# Design review: a minibinder against orotidine 5'-phosphate decarboxylase

The target is orotidine 5'-phosphate decarboxylase from Synechococcus sp., an enzyme of pyrimidine biosynthesis.

Target sequence: MASLRSAHPADRIIVALDGMAPEQALAFAAQVEGLRWVKVGLELFVQAGPEVVAQLREQGLRVFLDLKFHDIPATMAGACRRAAALGAELITVHACAGSEALKAAQAAAVEGAQGAGQPAPTLLAVTVLTSWEEQRLQRELAITQGIAERVPALAQLSATAGIGGCVCSPLEAAALRAQHPEPFALVTPGIRPKGAAVGDQARVMGPAEAIAAGASQLVIGRPITKAEDPSAAFAACCGELLG

Starting binder, 72 residues: SKKRERSEFWAQFDEDERKLLRGQLRKYFGDDAKKIAKKLEKAEDADDEDEDELEIYFLFLRAQARAYVRPQ

Folding the sequences together gives this model.
Amino acid sequence: MASLRSAHPADRIIVALDGMAPEQALAFAAQVEGLRWVKVGLELFVQAGPEVVAQLREQGLRVFLDLKFHDIPATMAGACRRAAALGAELITVHACAGSEALKAAQAAAVEGAQGAGQPAPTLLAVTVLTSWEEQRLQRELAITQGIAERVPALAQLSATAGIGGCVCSPLEAAALRAQHPEPFALVTPGIRPKGAAVGDQARVMGPAEAIAAGASQLVIGRPITKAEDPSAAFAACCGELLG
Amino acid sequence: SKKRERSEFWAQFDEDERKLLRGQLRKYFGDDAKKIAKKLEKAEDADDEDEDELEIYFLFLRAQARAYVRPQ
């Protein structure tokens, strides 16, 4: 098993630029010393368009494009091809699009990156959005499979289709890692670092615990972006991965 | 050079400023702060064994220095 020190801690922490205007996001990313990865979600991408990805890349940053593509195979492939050509290195797709769409998306992403001279991306499956509860899932979508069964089933469907990883909560990471060894990526939001805010509620899981549970990379938003000193908060998160 | 950066960084602070920065290390790193402070105080003489670790702590310390010892 690779130790936490075999990969640079800054490569494991993806800072979410959620809630920012495009100029704010670009300035923030430039000011945080040592930053290597950022996440661009739906809100920022809709406002700024694909140029924001290119601009973050020009700053030397690696980009997780988190748009959660879900469409019929040809359309999903086209979107993934273009996202990969922009230089996004992590790209989310919905597993429930099914194996044909997932296979098409994977192949198109490889083609798009190669054609644009960009690094090969890893597609990440989205399984069950955290906004769902079992009764709502059954009532609104007629899905009777419980969430505890559905998450690993969708992760397996995606892995079999050639998708290189998934997004998962910290509580899901250990079970998914047991079924999907490295290099399958587990990208985990919902992380609460030490010292994030005085008077916070009890931590759900910190950066070191999530990596130990099997996460390959962590997505951290407001604990860094809304910290009194974002550069110090980022460095402290990195420091937790050393210990 | 990284060795020169470390040397120049610490040289700019007096004893009181270094004490303040060590206080910030305790706030953020708790029980590990004394160990970290010792590594940082000897960074100019350090071998390359923990280079990634020292870089992370220097990033943190630079951010704190800008916040707490910058001119008004």
């Amino acid at each position: 098993m690779a130790s936490l020190r075999s990969a640079h801690p800054a490569d494991r922490i993806i800072v979410a630029l959620d809630g920012m205007a495009p100029e704010q996001a670009l300035a923030f990313a430039a000011q945080v010393e040592g930053l290597r990865w950022v996440k661009v979600g739906l809100e920022l991408f809709v406002q700024a368009g694909p140029e924001v990805v290119a601009q973050l890349r020009e700053q030397g940053l690696r980009v997780f494009l988190d748009l959660k593509f879900h469409d019929i195979p040809a359309t999903m492939a086209g979107a993934c091809r273009r996202a990969a050509a922009l230089g996004a290195e992590l790209i989310t797709v919905h597993a429930c699009a099914g194996s044909e769409a997932l296979k098409a998306a994977q192949a198109a992403a490889v083609e798009g990156a190669q054609g644009a001279g960009q690094p090969a991306p890893t597609l990440l499956a989205v399984t069950v959005l955290t906004s769902w509860e079992e009764q709502r899932l059954q009532r609104e979508l007629a899905i009777t499979q419980g969430i505890a069964e559905r998450v690993p089933a969708l992760a397996q469907l995606s892995a079999t289709a050639g998708i290189g990883g998934c997004v998962c909560s910290p509580l899901e990471a250990a079970a998914l890692r047991a079924q999907h060894p490295e290099p399958f990526a587990l990208v985990t939001p919902g992380i609460r670092p030490k010292g994030a805010a005085v008077g916070d509620q009890a931590r759900v899981m910190g950066p070191a615990e999530a990596i130990a549970a099997g996460a390959s990379q962590l997505v951290i938003g407001r604990p860094i972006t809304k910290a009194e000193d974002p550069s110090a908060a980022f460095a402290a998160c990195c420091g937790e991965l050393l210990g | 050079s990284k060795k020169r950066e470390r040397s120049e960084f610490w040289a700019q602070f007096d004893e009181d400023e270094r004490k303040l920065l060590r206080g910030q290390l305790r706030k953020y790193f708790g029980d590990d702060a004394k160990k970290i402070a010792k590594k940082l105080e000897k960074a100019e003489d350090a071998d390359d064994e923990d280079e990634d670790e020292l870089e992370i702590y220097f990033l943190f310390l630079r951010a704190q220095a800008r916040a707490y010892v910058r001119p008004q």

The site brings together both ends of the target chain: Ala7 to Ala10, the loop residues Glu33 and Gly34, and a C-terminal stretch running from Glu228 and Asp229 along a helix to Leu242.

Nothing here is measured; structures and outcomes alike are predictions. Each mutant is built on and compared with the template, the best design so far. The first template is the starting binder, which has no reliable placement on the target.

## 1. F29M, D50Y, R62N, R66H

With F29M in helix 2 and D50Y, R62N and R66H in helix 4, the mutant ranks lower than the starting binder. Three charged side chains are replaced, but neither design docks convincingly, so contacts cannot explain the drop.

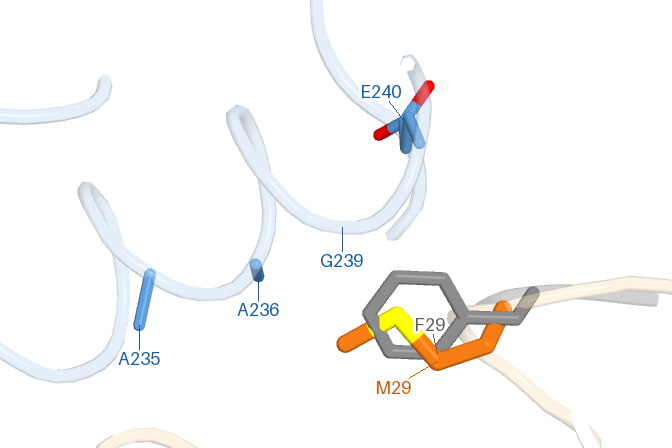
F29M near target Ala235, Ala236 and Gly239, with the old binder overlaid on the new pose, the old side chain gray, the new one orange and target residues blue. The close-ups each come from a single predicted structure, whose polar contacts are dashed; some don't hold up in repeat predictions, and the text doesn't count them.

## 2. I56W, A63L, R66H

I56W, A63L and R66H, all in helix 4, weaken predicted binding. Despite the larger hydrophobic side chains at 56 and 63, the binder's placement stays uncertain.

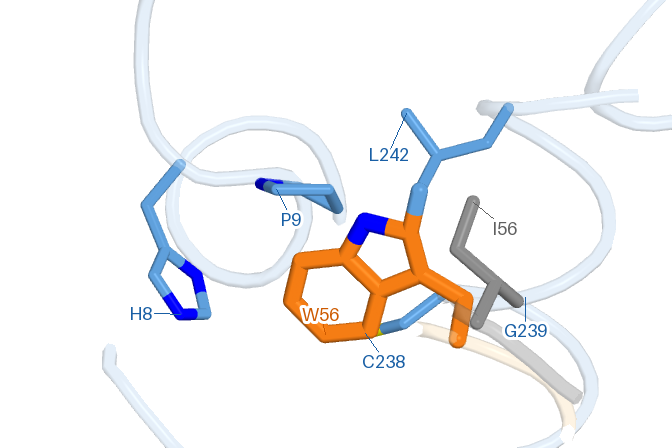
I56W near target His8, Pro9, Cys238 and Leu242, with the old binder overlaid on the new pose.

## 3. D52H, E53I, I56Y, Q64R

The combination of D52H, E53I, I56Y and Q64R ranks lower. Helix 4 loses two acids and gains a tyrosine and an arginine, with no dependable interface to interpret.

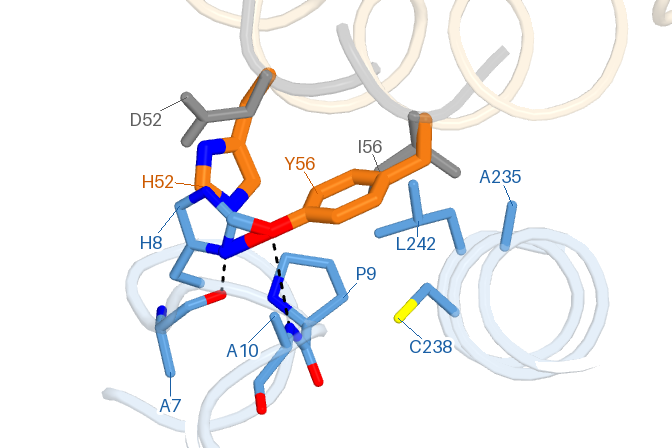
I56Y and D52H with target His8, Pro9, Cys238 and Leu242.

## 4. I56M, Y57L, L59I

After I56M, Y57L and L59I, predicted binding is reduced. Reshaping these largely hydrophobic helix 4 side chains yields no clear binding mode, and the starting binder remains the template.

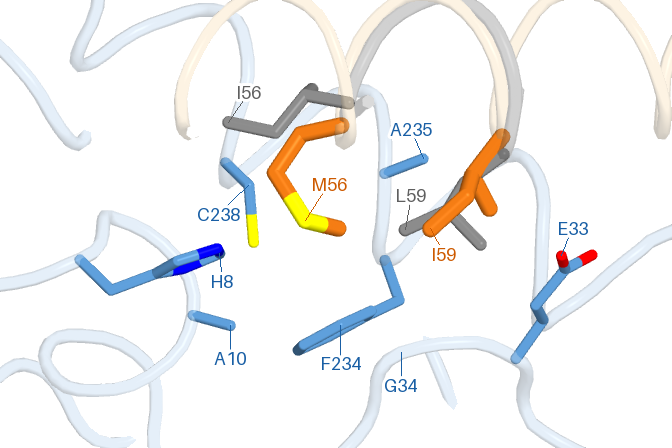
I56M and L59I with target His8, Glu33, Phe234 and Cys238.

## 5. L59W, F60Y, A67R

With L59W, F60Y and A67R, the modelled interface improves greatly, and helix 4 takes a defined position. Binder Trp59 lies against target His8, Ala10, Glu33, Gly34 and Phe234, while binder Tyr60 covers target Ala232 and Ala235. Binder Arg67 reaches target Glu228 and Asp229, forming a salt bridge with the former.

The broad indole plausibly spans the site's separate segments, the small alanines leave room for a ring, and arginine complements the acidic loop. No single mutation can take the credit, and all three enter the template.

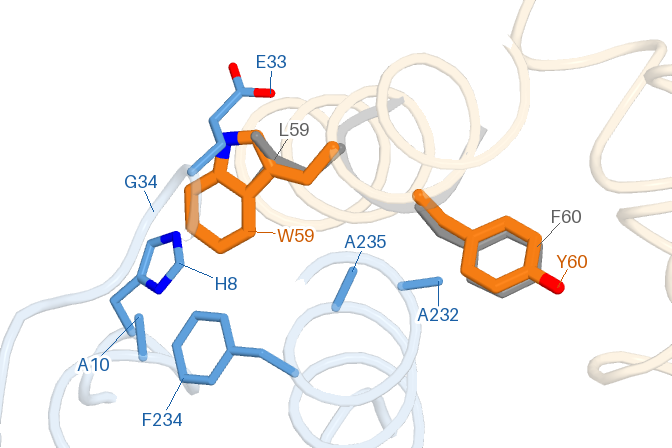
L59W and F60Y with target His8, Glu33, Ala232, Phe234 and Ala235.

## 6. Y28E, K38E, E55D, V69F

Y28E, K38E, E55D and V69F raise predicted affinity and are carried forward. In helix 2, Glu28 still touches target Ala236, but gives up the tyrosine's contact with target Lys194 and its hydrogen bonds to Glu240 and the Ala236 backbone. The shorter Asp55 keeps the hydrogen bond to target His8, and binder positions 38 and 69 make no lasting contact.

Elsewhere, binder Phe29 gains target Gly239, while Arg67 loses its packing on the acidic loop but retains the salt bridge. This mixed exchange does not readily explain the gain.

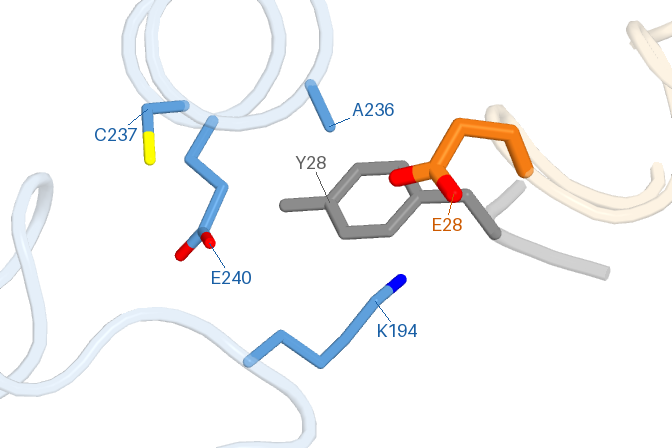
Y28E with target Lys194, Ala236 and Glu240.

## 7. I36F, E41A, Q64V

Predicted binding with I36F, E41A and Q64V is weaker. The two helix 3 positions lie outside the interface. Binder Gln64 grazes target Asp229 and Ala232, whereas valine brushes only Asp229.

Binder Ile56 gains contact with target Ala235, and Arg67 with Asp229. However, the salt bridge to target Glu228 breaks, and binder Glu5 approaches the like-charged target Glu33. Poorer charge pairing may outweigh the added packing.

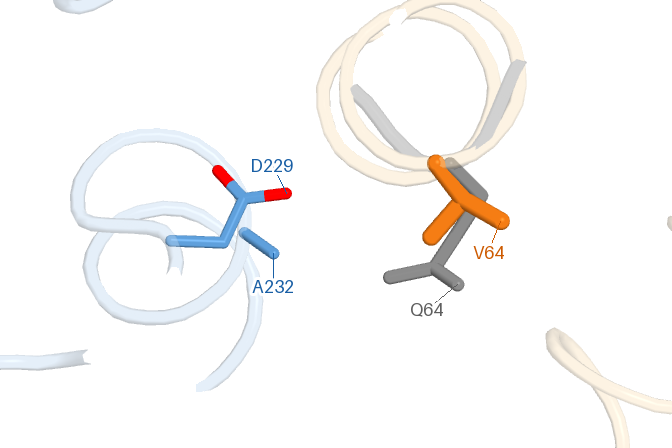
Q64V with target Asp229 and Ala232.

## 8. E28V, D52S, R62K

The E28V, D52S and R62K mutant ranks far lower and can no longer be placed reliably. In the template, Glu28 meets target Ala236, Asp52 rests on target His8, and Arg62 forms a salt bridge with target Glu33. Keeping a positive charge at 62 is not enough in this combination, though any of the mutations could be responsible.

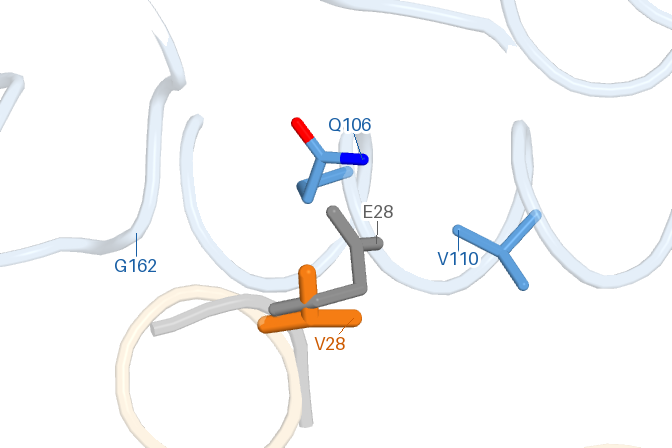
E28V with target Gln106, Val110 and Gly162, with the old binder overlaid on the new pose.

## 9. F29L, D55L, W59Q, R62N

F29L, D55L, W59Q and R62N sharply reduce predicted binding, leaving no settled pose. Leucine at 55 cannot supply the side-chain hydrogen bond to target His8, and asparagine cannot form the salt bridge to target Glu33. The binder's rings at 29 and 59 also disappear, so several losses probably add up.

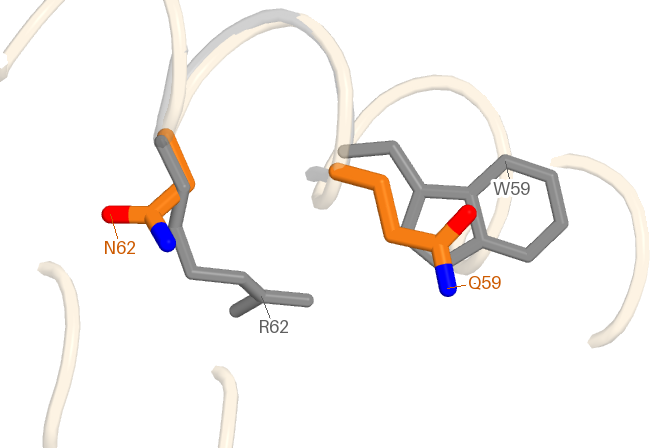
W59Q and R62N, with the old binder overlaid on the new pose and no target residue near enough to draw.

## 10. L20F, E28A, W59M

With L20F, E28A and W59M, predicted affinity is much lower. Binder Met59 keeps target Glu33, Gly34 and Phe234 and adds Ala235, but misses His8 and Ala10. The hydrogen bond from binder Asp55 to His8 goes too. Ala28 loses target Ala236, and binder position 20 stays off the interface.

Binder Arg66 gains a salt bridge to target Asp229 and a hydrogen bond to Ser231, without making up the loss. A flexible methionine seems unable to cover the same surface as the indole.

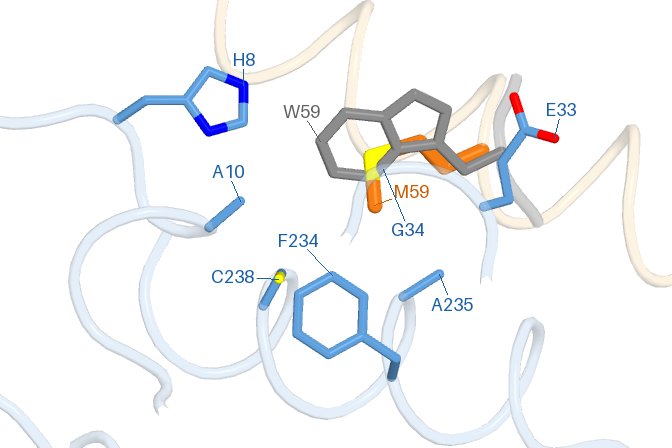
W59M with target His8, Ala10, Glu33, Gly34 and Phe234.

## 11. R4E, R26E, D55E, Q64L

Under R4E, R26E, D55E and Q64L, the modelled interface deteriorates. Glu55 preserves the hydrogen bond to target His8, Leu64 loses the glutamine's faint contacts, and binder positions 4 and 26 remain unengaged. Binder Arg67 switches its salt bridge from target Glu228 to Asp229, and Arg62 stops packing against target Glu33. The charge reversals also make the binder more negative, which may suit this acidic site poorly.

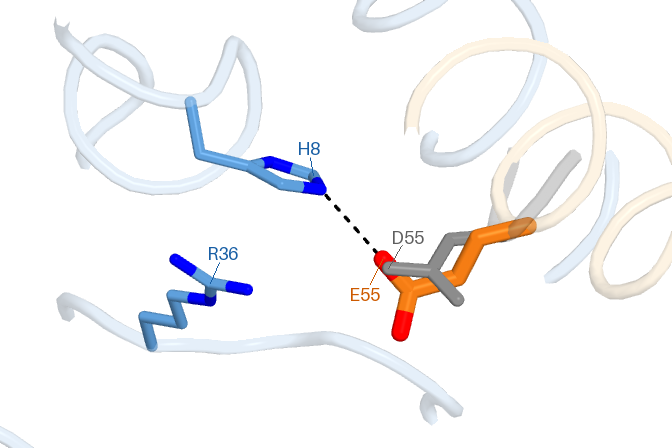
D55E with target His8 and Arg36.

## 12. F29L, D52S, D55L, W59L

F29L, D52S, D55L and W59L make predicted binding far weaker and the placement uncertain. The template's Asp52, Asp55 and Trp59 all engage target His8, so replacing them together probably dismantles that cluster. Losing the Phe29 ring over target Ala236 and Gly239 may contribute.

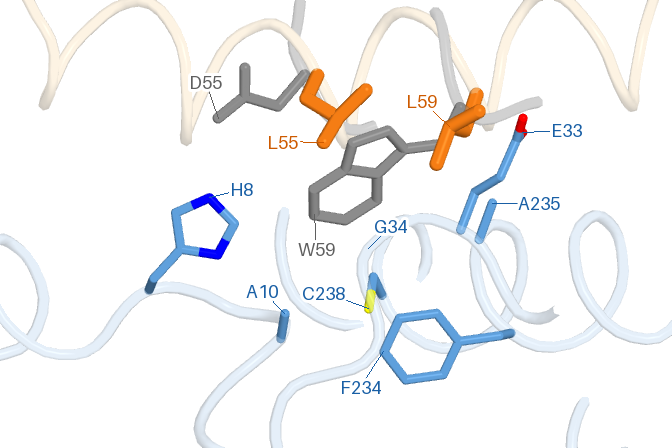
W59L and D55L with target His8, Ala10, Glu33 and Phe234.

## 13. D14S, W59L, Y60F, F69L

Together, D14S, W59L, Y60F and F69L rank far lower. Binder Leu59 reaches only target Glu33 and Gly34, and Phe29 leaves target Ala236 and Gly239. Phe60 keeps the tyrosine's partners, while binder positions 14 and 69 have none.

Binder Arg66 gains a salt bridge to target Glu33, and Arg67 settles against the acidic loop. These gains apparently cannot replace the lost aromatic packing.

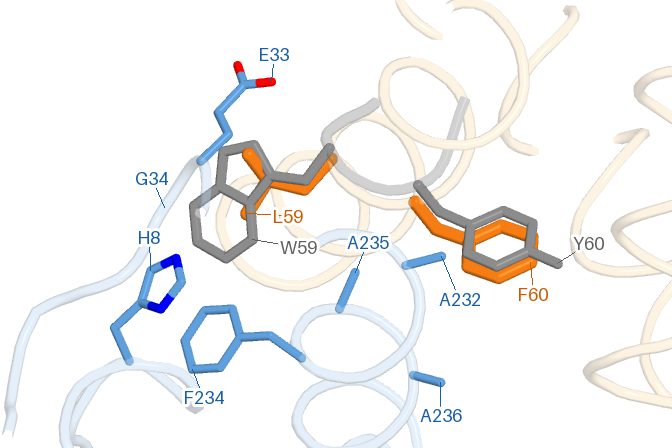
W59L and Y60F with target Glu33, Gly34, Ala232 and Ala235.

## 14. E28D, Y60F, P71V

E28D, Y60F and P71V greatly lower predicted affinity, and the defined pose is lost. The mutations shorten the side chain facing target Ala236, remove a hydroxyl from the ring over target Ala232 and Ala235, and replace a loop proline outside the interface. The template's contacts do not explain so large an effect.

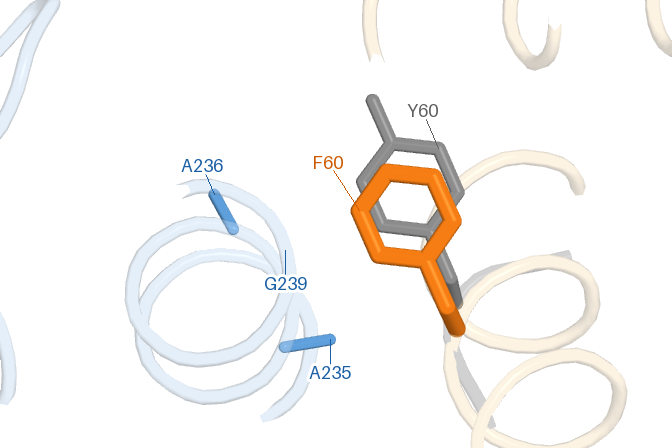
Y60F near target Ala235, Ala236 and Gly239, with the old binder overlaid on the new pose.

## 15. I36F, A43G, D50S, L54A

With I36F, A43G, D50S and L54A, predicted binding is stronger, and this mutant becomes the template. The positions lie in helix 3, a loop and helix 4, and none holds a contact with the target before or after. The benefit may come indirectly, through the packing of the binder's own helices. I36F also appears in the lower-ranking mutant 7, so it does not guarantee a gain.

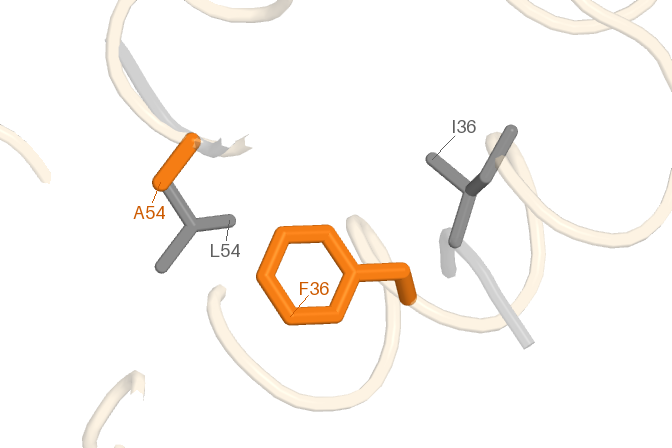
I36F and L54A, with no target residue near enough to draw.

## 16. F29Y, I56Y, Y57I

After F29Y, I56Y and Y57I, the modelled interface deteriorates severely, with no trustworthy pose remaining. The template's Ile56 nestles among target His8, Pro9, Ala235, Cys238 and Leu242, where tyrosine may be too bulky. The other mutations alter the rings that meet target Ala236 and Gly239 (Phe29) and Leu242 (Tyr57), so the cause is not isolated.

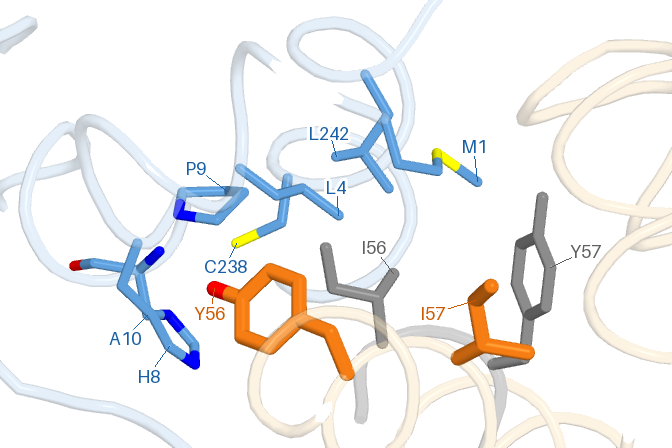
I56Y and Y57I near target His8, Pro9, Cys238 and Leu242, with the old binder overlaid on the new pose.

## 17. A54L, W59L, Y60F

A54L, W59L and Y60F leave predicted binding much reduced. Binder position 54 stays off the target, and Phe60 retains target Ala232 and Ala235. Leu59 again loses target His8, Ala10 and Phe234, and binder Tyr57 loses target Leu242. A new salt bridge from binder Arg66 to target Glu33 does not compensate. The smaller side chain at 59 is the likeliest cause, although Y60F again accompanies it.

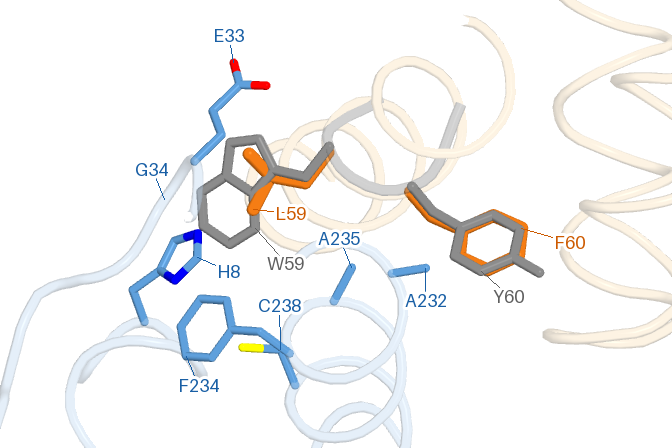
W59L and Y60F with target His8, Glu33, Gly34, Phe234 and Ala235.

## The best design and what the target wants

Mutant 15 is the best design, combining the mutations of mutants 5, 6 and 15. It ranks far above the starting binder, and its interface is predicted with moderate confidence.

Final sequence: SKKRERSEFWAQFDEDERKLLRGQLRKEFGDDAKKFAEKLEKGEDADDESEDEADIYFWYLRAQARRYFRPQ

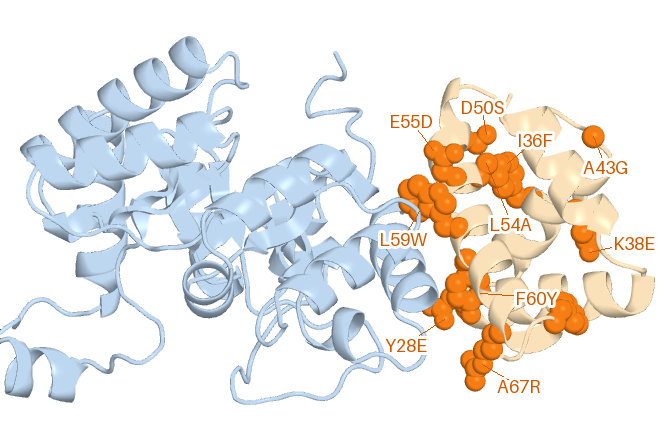
The final complex, with the target pale blue, the binder pale orange and side chains that differ from the start as orange spheres.

The predictions favor a hydrophobic center on binder helix 4. Trp59 spans the target from His8 to Glu33 and Phe234, the compact Ile56 fits between target Pro9 and the C-terminal helix, and Tyr60 covers target Ala232 and Ala235. Around them, the small Ala63 meets target Ser231 and Ala232, while Glu53 and Tyr57 meet target Leu242. From helix 2, Glu28 and Phe29 lie against target Ala236, with the ring extending to Gly239.

At the edges, the predictions favor acidic residues at binder 52 and 55 beside target His8, and arginines at 62 and 67 paired with target Glu33 and Glu228.

They disfavor smaller residues at 59, phenylalanine at 60, replacing Ile56, Phe29 or Arg62, and bringing an acid near target Glu33. Each of these changes occurs only alongside others, so its individual cost remains an inference.